The target is a DUF3105 domain-containing protein from Myxococcia.

Target sequence: MRWLVLVLAACGDSIGPRELHYDLGTCGVVDILDEEFGEHVPQATVIEWSTNPPASGPHFPLWAAWDRSYETLERGFWLHNAEHGAIILTYRCDEGCAPEIAQLEDVVRGFPVDPMCETPVKHRALVVNDPQLPDGVPFAAIAWGVTYAATCVDPVALAQFHRDFYARAPENFCADGAGLGGTPIE

Starting minibinder: VLPSRWRRYGYTKFKKLTFSPEKVEALKAWLRERAEDANEDDAEQARYRLRMLEERGKLEVPV

A model of the two together, with the target as the first chain:
């Protein structure tokens, strides 16, 4: 897809035309995608997104409470968080990855505090177990319309992904979500 | 005039959020930087919000 995807995605952070597919650090690749309409669908719905992981498109009416680490959270919830401007840090650990999960949580702790948020919410960020990540992609980061797919955790790259894509979403505001479990990232 | 992205997404209802004066100044600074974003959808949204914040002291959000 090389035609004028640039019409939407080329309006990114840089002066001039923006790359839509590029390496970020040595762990992973950013893909800036065509945004899909964010229709609300019932929670029992099996949603078929055009990409894996998804970064836009149909999702559930509720979103999840911010700044938490989730061992279980359906994609339909956290895709709604992305529509509100979140950064979603995801992992799939076939053999366990407690050190990497801790690194992702530390990355969230290092994000700038968002002046739009009310205490105790600070970051509009989640860390989420995503068992549907493709084979060979144990880690990902999601912003609305943007994916970062990675083979390892690179905190510097994730901080840059946040600078580039945080709070760049159609709804873009900080209101806390539903209590769907998870552990606060303090 | 509403941001183009909000019109394309079909947003028709909005609420206005108020903030302490200190928070308003932090939000203005943040929005000024975003108003120069290379992504025109994000820049337009930021300019609209900055104008509302400067004129009315409130941040407008879709509902």
């Amino acid at each position: 897809m090389r035609w004028l995807v640039l019409v939407l995605a080329a309006c990114g952070d840089s002066i001039g035309p923006r790359e839509l597919h590029y390496d970020l650090g040595t762990c992973g690749v950013v893909d800036i995608l065509d945004e899909e309409f964010g229709e609300h669908v019932p929670q029992a719905t099996v949603i078929e997104w055009s990409t894996n992981p998804p970064a836009s498109g149909p999702h559930f009416p509720l979103w999840a409470a911010w700044d938490r680490s989730y061992e279980t959270l359906e994609r339909g919830f956290w895709l709604h968080n992305a529509e509100h401007g979140a950064i979603i840090l995801t992992y799939r650990c076939d053999e366990g990855c407690a050190p990497e999960i801790a690194q992702l949580e530390d990355v969230v702790r290092g994000f700038p505090v968002d002046p739009m948020c009310e205490t105790p919410v600070k970051h509009r960020a989640l860390v989420v177990n995503d068992p549907q990540l493709p084979d060979g992609v144990p880690f990902a980061a999601i912003a609305w319309g943007v994916t970062y797919a990675a083979t390892c955790v690179d905190p510097v790259a994730l901080a840059q992904f946040h600078r580039d894509f945080y709070a760049r979403a159609p709804e873009n505001f900080c209101a806390d979500g539903a209590g769907l479990g998870g552990t606060p990232i303090e | 005039v509403l941001p183009s992205r909000w019109r394309r997404y079909g947003y028709t209802k909005f609420k206005k959020l108020t903030f302490s004066p200190e928070k308003v100044e932090a939000l203005k600074a943040w929005l000024r930087e975003r108003a120069e974003d290379a992504n025109e959808d994000d820049a337009e949204q930021a300019r609209y919000r900055l104008r509302m914040l400067e004129e009315r002291g409130k941040l407008e959000v879709p509902v």

All structures and binding effects described here come from computation, and none has been measured in a laboratory.

How does the binder fare with Arg8 to Phe and Tyr9 to Pro, compared with its parent, the best design so far?

Prediction: It fares worse. In the parent's first helix, Tyr9 hydrogen-bonds to the target's Glu35 and Trp144 and rests against Pro170, while Arg8 makes no lasting contact. The candidate cannot be placed reliably. Proline lacks tyrosine's hydroxyl and tends to disrupt helices, making it the likelier cause, though the replacements are not tested apart.

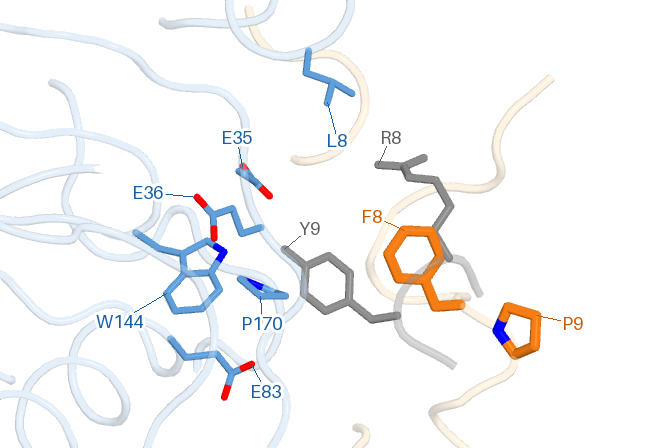
Tyr9 to Pro and Arg8 to Phe, laid onto the parent's pose near target Glu35, Trp144 and Pro170, with old side chains gray, new ones orange and target residues blue. In every panel, a dashed line is a polar contact in that particular model; a bond that most other predictions lack is treated as absent in the text.

What effect does Tyr11 to Phe have on binding?

Prediction: Favourable, and this candidate becomes the parent. Either ring at this loop position lies against the target's Pro170 and Glu171. Tyrosine's hydroxyl has no hydrogen-bond partner on the target, so removing it may spare the cost of burying a polar group.

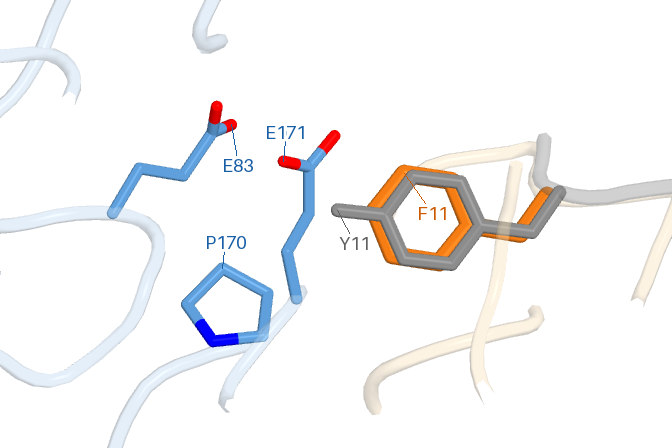
Tyr11 to Phe beside target Glu83, Pro170 and Glu171.

Gain, loss or no change from Tyr9 to Met with Phe19 to Met?

Prediction: A large loss. The binder gives up Tyr9's hydrogen bonds to target Glu35 and Trp144, along with the loop ring that leans on target Met116. No dependable binding arrangement emerges. Methionine is hydrophobic, but it probably substitutes poorly for a flat ring or a hydroxyl.

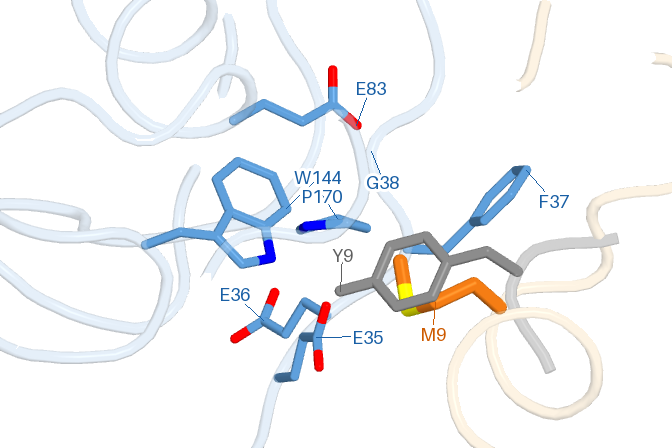
Tyr9 to Met near target Glu35, Trp144 and Pro170.

Does Arg34 to Lys make binding tighter, looser or the same?

Prediction: Much looser. From the second helix, Arg34 hydrogen-bonds to the backbone of target Tyr166 and Ala167 and lies along Arg168 despite their like charges. With lysine, the binder's position becomes uncertain. The charge is retained, so what matters is probably arginine's flat guanidinium group, which can bridge neighbouring carbonyls.

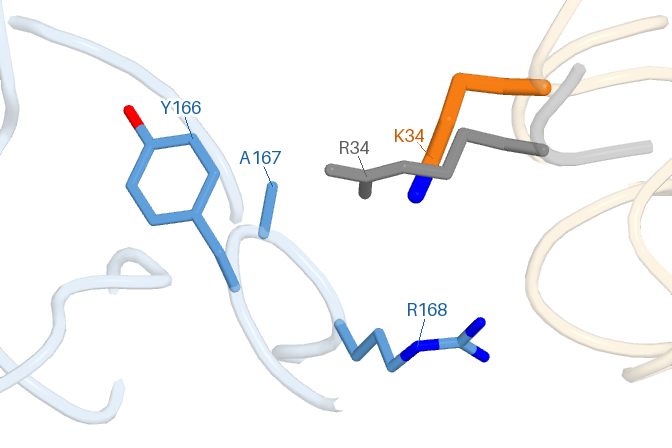
Arg34 to Lys beside target Tyr166, Ala167 and Arg168.

How do Leu31 to Phe and Arg49 to Met change binding?

Prediction: They boost it, and both are carried forward. Leu31 in the second helix has no regular target partner, whereas phenylalanine just reaches the target's Asn172. In the third helix, Met49 only grazes Asn172, giving up arginine's hydrogen bonds to the backbone of target Glu171 and Asn172.

Elsewhere, binder Trp30 and Val63 pick up target Tyr166 and Phe173, respectively, while Gln45, Leu59 and Pro62 lose contacts. This mixed exchange does not clearly explain the gain.

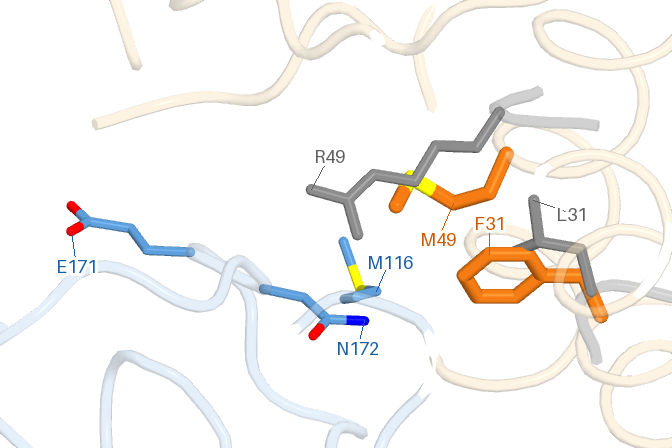
Arg49 to Met and Leu31 to Phe near target Met116, Glu171 and Asn172.

Would a candidate with Arg5 to Asn and Phe19 to Tyr be preferred over the parent?

Prediction: No, the parent binds far better. Arg5, in the first helix, forms a salt bridge with target Glu35, hydrogen-bonds to the Arg168 backbone and lies across Ala169 and Pro170. Short, neutral asparagine keeps none of this. Tyr19 only brushes target Met116 and Glu118, and binder Lys23 loses its salt bridge to Glu118. Either replacement could contribute.

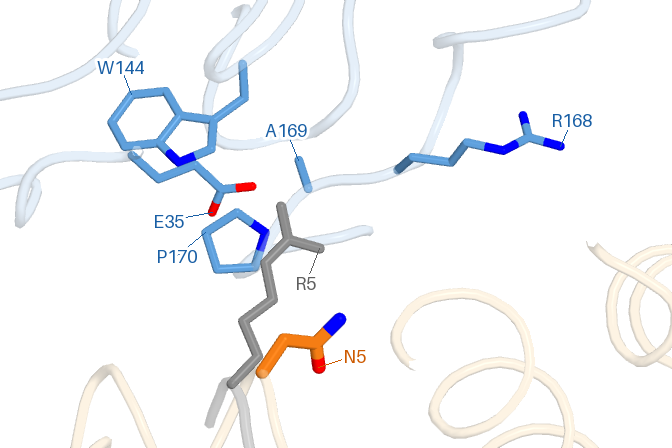
Arg5 to Asn near target Glu35, Arg168, Ala169 and Pro170.

How does Phe31 to Leu fare against the parent?

Prediction: It fares worse. Restoring leucine removes a light touch on target Asn172. Since Met49 stays, this shows that Phe31 itself helps in this parent. So faint a contact hardly explains why, and the ring may also support the binder's own fold.

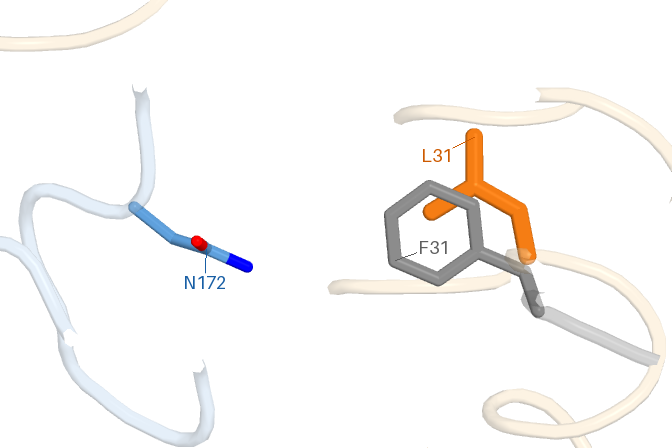
Phe31 to Leu beside target Asn172.

What is the effect of Lys15 to Ala together with Phe31 to Tyr?

Prediction: Unfavourable. Shortening Lys15 on the first strand removes a marginal contact with target Phe173, while Tyr31 skims target Met116 and Asn172. Binder Trp30 loses Met116, and Arg34 loses its hold on target Ala167. The added hydroxyl may unsettle the second helix, but the lysine's removal could matter too.

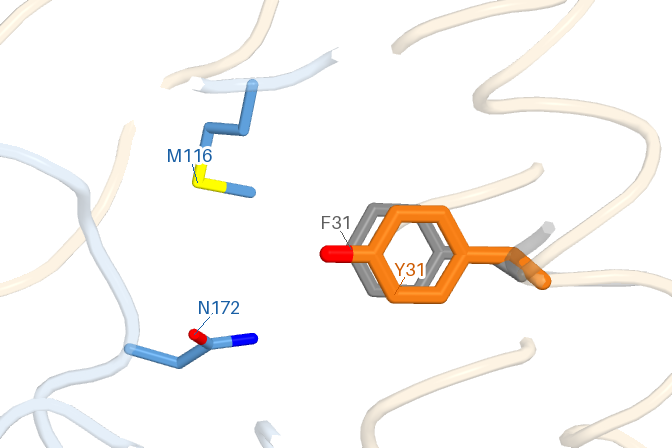
Phe31 to Tyr near target Met116 and Asn172.

Is Pro62 to Trp a gain, a loss or no change?

Prediction: A large loss. On the second strand, Pro62 sits lightly against target Pro170, Glu171 and Phe173. Tryptophan, for all its size, only grazes the latter two. These small changes do not account for the drop, though proline's compact, rigid shape may help position the binder's tail.

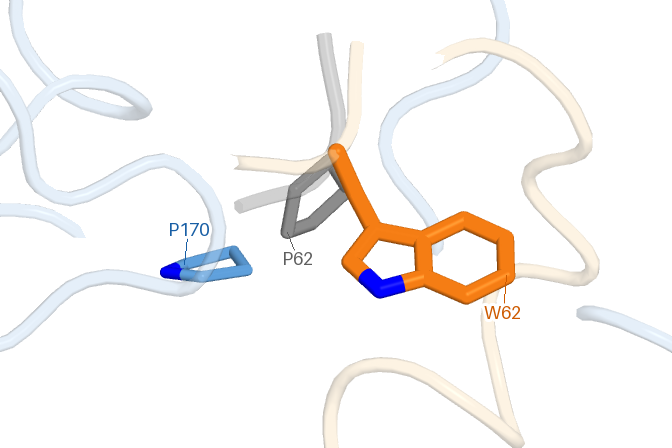
Pro62 to Trp beside target Pro170.

Tighter, looser or the same with Asp37 to Trp and Ala38 to Val?

Prediction: Looser. Asp37, at the end of the second helix, loses its salt bridge with target Arg168, and tryptophan meets the target's Ile15 instead. In the adjoining loop, Val38 trades alanine's contact with target Arg18 for glancing ones with Ile15 and Pro17. Binder Asp42 now pairs with Arg168, but Arg34 lets go of target Ala167. The added hydrophobic bulk apparently fails to repay these losses.

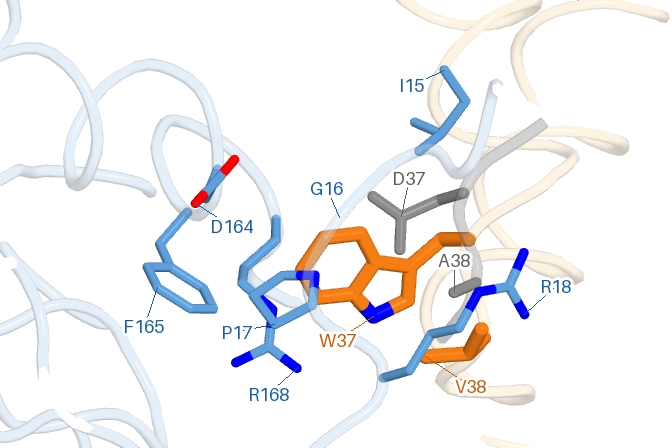
Asp37 to Trp and Ala38 to Val near target Ile15, Pro17, Arg18 and Arg168.

What do Lys15 to Ile and Asp42 to Thr do to binding?

Prediction: They erode it severely. In the parent, Lys15 brushes target Phe173, and Asp42 in the third helix rests against target Arg168. The candidate finds no convincing placement. Beta-branched threonine may suit the helix poorly, but its effect cannot be separated from that of the isoleucine.

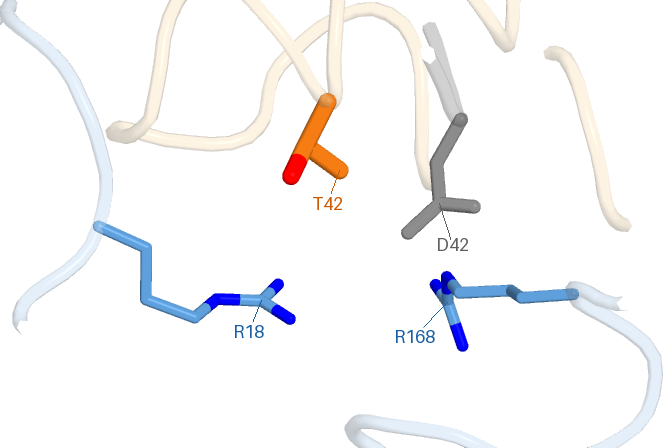
Asp42 to Thr, laid onto the parent's pose near target Arg18 and Arg168.

Would Tyr9 to Arg with Arg34 to Lys be a better choice than the parent?

Prediction: No, the parent is far ahead. Arg9 finds a salt bridge with target Glu83 and a hydrogen bond to the Gly38 backbone, but abandons Glu35, Trp144 and Pro170. Lys34 keeps only the bond to the target's Tyr166 backbone. That replacement is already very damaging alone, so Arg9's share is unclear.

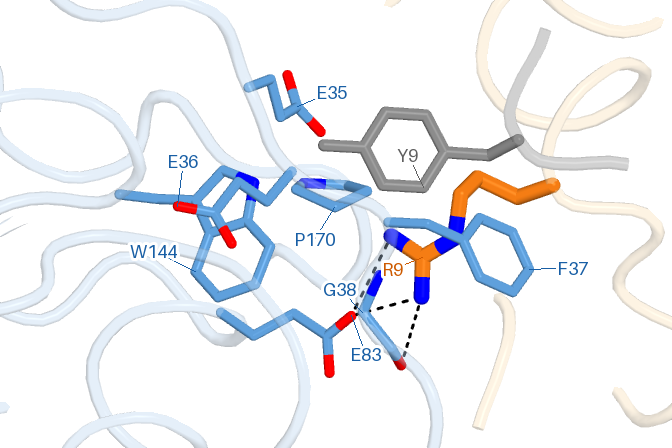
Tyr9 to Arg among target Glu35, Gly38, Glu83, Trp144 and Pro170.

How does a candidate with Ala35 to Ile and Asp42 to Gln compare with the parent?

Prediction: It fares better and becomes the new parent. Position 35, in the second helix, stays clear of the target either way, and Gln42 lies against target Arg168 as aspartate does. Binder Tyr9 gains packing with target Trp144, Lys23 bonds to the Pro115 backbone, and Arg34 exchanges Ala167 for a backbone hydrogen bond with Arg168. Phe19's contact with target Met116 fades.

Both new residues generally suit a helix interior better than aspartate does, so a steadier scaffold is one possible explanation, but neither can claim the gain alone.

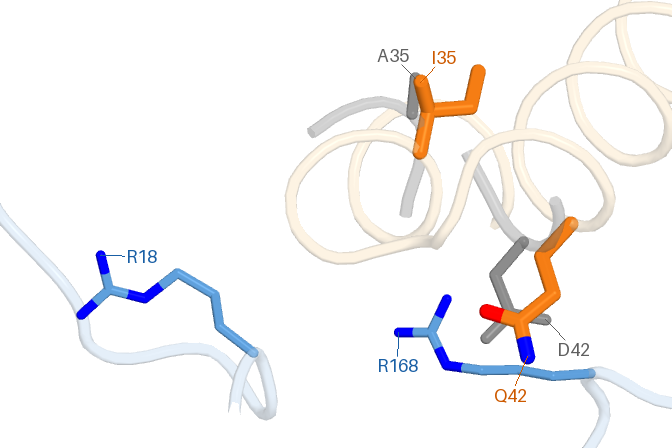
Asp42 to Gln and Ala35 to Ile near target Arg18 and Arg168.

How do Arg5 to Met and Phe19 to Met affect binding?

Prediction: Very unfavourably, with no trustworthy model of the complex. Methionine has much of Arg5's length but cannot pair with target Glu35 or donate a side-chain hydrogen bond to the Arg168 backbone. Phe19 now only skims target Met116 and Glu118, yet its replacement may also contribute.

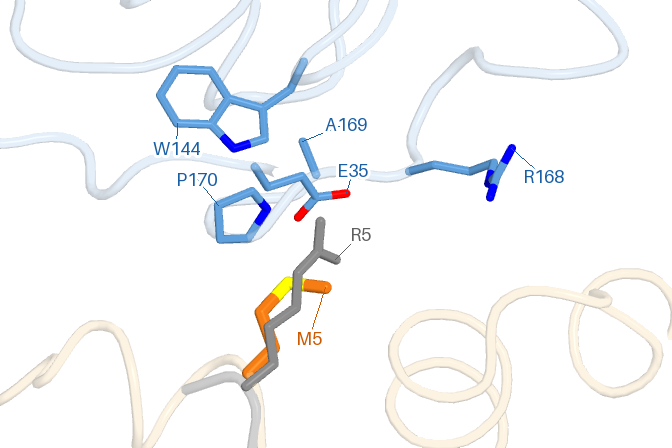
Arg5 to Met near target Glu35, Arg168, Ala169 and Pro170.

Gain, loss or no change from Phe19 to Trp?

Prediction: A large loss, with the binding arrangement left in doubt. Phe19's faint contacts with target Met116 and Glu118 cannot explain this. Candidates with methionine or tyrosine here also do badly, albeit alongside other replacements, which suggests that phenylalanine's particular shape supports the binder's loop.

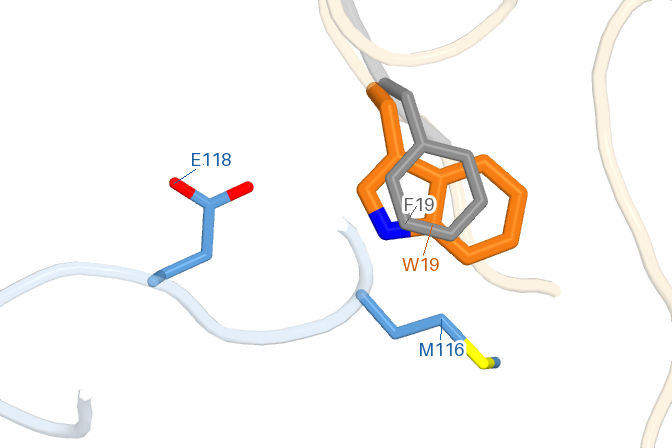
Phe19 to Trp, laid onto the parent's pose beside target Met116 and Glu118.

Is binding tighter, looser or the same after Tyr9 to Arg and Arg34 to Trp?

Prediction: Much looser. Arg9 forms salt bridges with target Glu83 and Glu171, again at the expense of Glu35, Trp144 and Pro170. Trp34 still lies along target Arg168 but loses the hydrogen bonds to it and to Tyr166. New charge pairs apparently do not make up for the original fit at these positions.

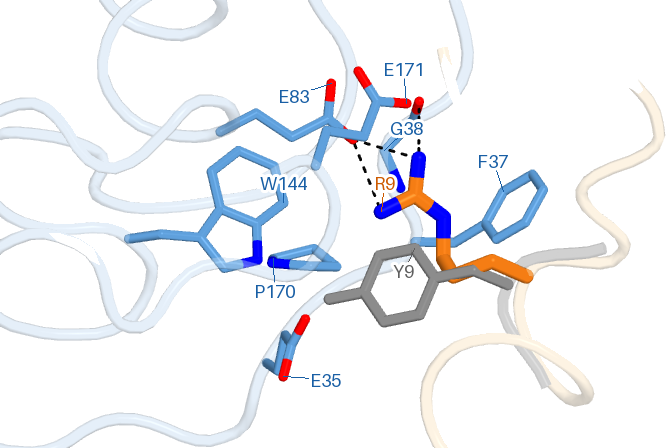
Tyr9 to Arg near target Glu35, Glu83, Trp144, Pro170 and Glu171.

How do Leu17 to Asn and Gln45 to Arg change binding?

Prediction: They weaken it greatly, leaving no reliable placement. Leu17, on the first strand, offers target Phe173 a hydrophobic surface that polar asparagine would match poorly. Gln45, in the third helix, hydrogen-bonds to the backbone of target Ala169 and Pro170, where arginine may be too long. Either could be responsible.

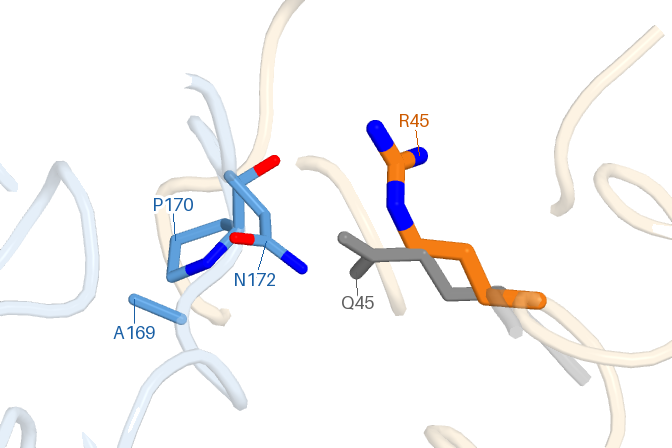
Gln45 to Arg, laid onto the parent's pose near target Ala169, Pro170 and Asn172.

The best design overall carries Tyr11 to Phe, Leu31 to Phe, Ala35 to Ile, Asp42 to Gln and Arg49 to Met. It is predicted to bind far better than the starting design, and its modelled interface is confident.

Final sequence: VLPSRWRRYGFTKFKKLTFSPEKVEALKAWFRERIEDANEDQAEQARYMLRMLEERGKLEVPV

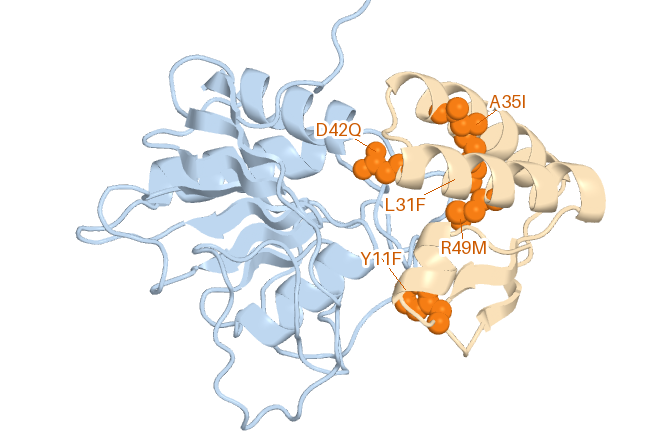
The final complex, with the target pale blue, the binder pale orange and side chains that differ from the start as orange spheres.

The predictions favour a binder that grips the target's loop from Tyr166 to Phe173 with backbone hydrogen bonds and close packing. On the binder, that means arginine at 34 and glutamine at 45 for the backbone, glutamine at 42 beside target Arg168, and phenylalanine at 11 against Pro170 and Glu171. Arginine at 5 and tyrosine at 9 link this loop to target Glu35, with the tyrosine also reaching Trp144. Binder Trp6 bonds to the Pro170 backbone, while the nonpolar Leu17, Val61 and Val63 cover target Phe173.

At the target's patch from Pro115 to Glu118, the models favour hydrophobic Leu27 and Trp30, with Lys23 supplying a salt bridge and backbone hydrogen bonds. They also favour keeping the binder's Phe19, Phe31 and Pro62, however light their contacts. They argue against lysine at 34, leucine at 31 and tryptophan at 19 or 62. Less directly, since those candidates carry paired replacements, they discourage giving up Arg5 or Tyr9, or trading Asp37's charge for hydrophobic bulk.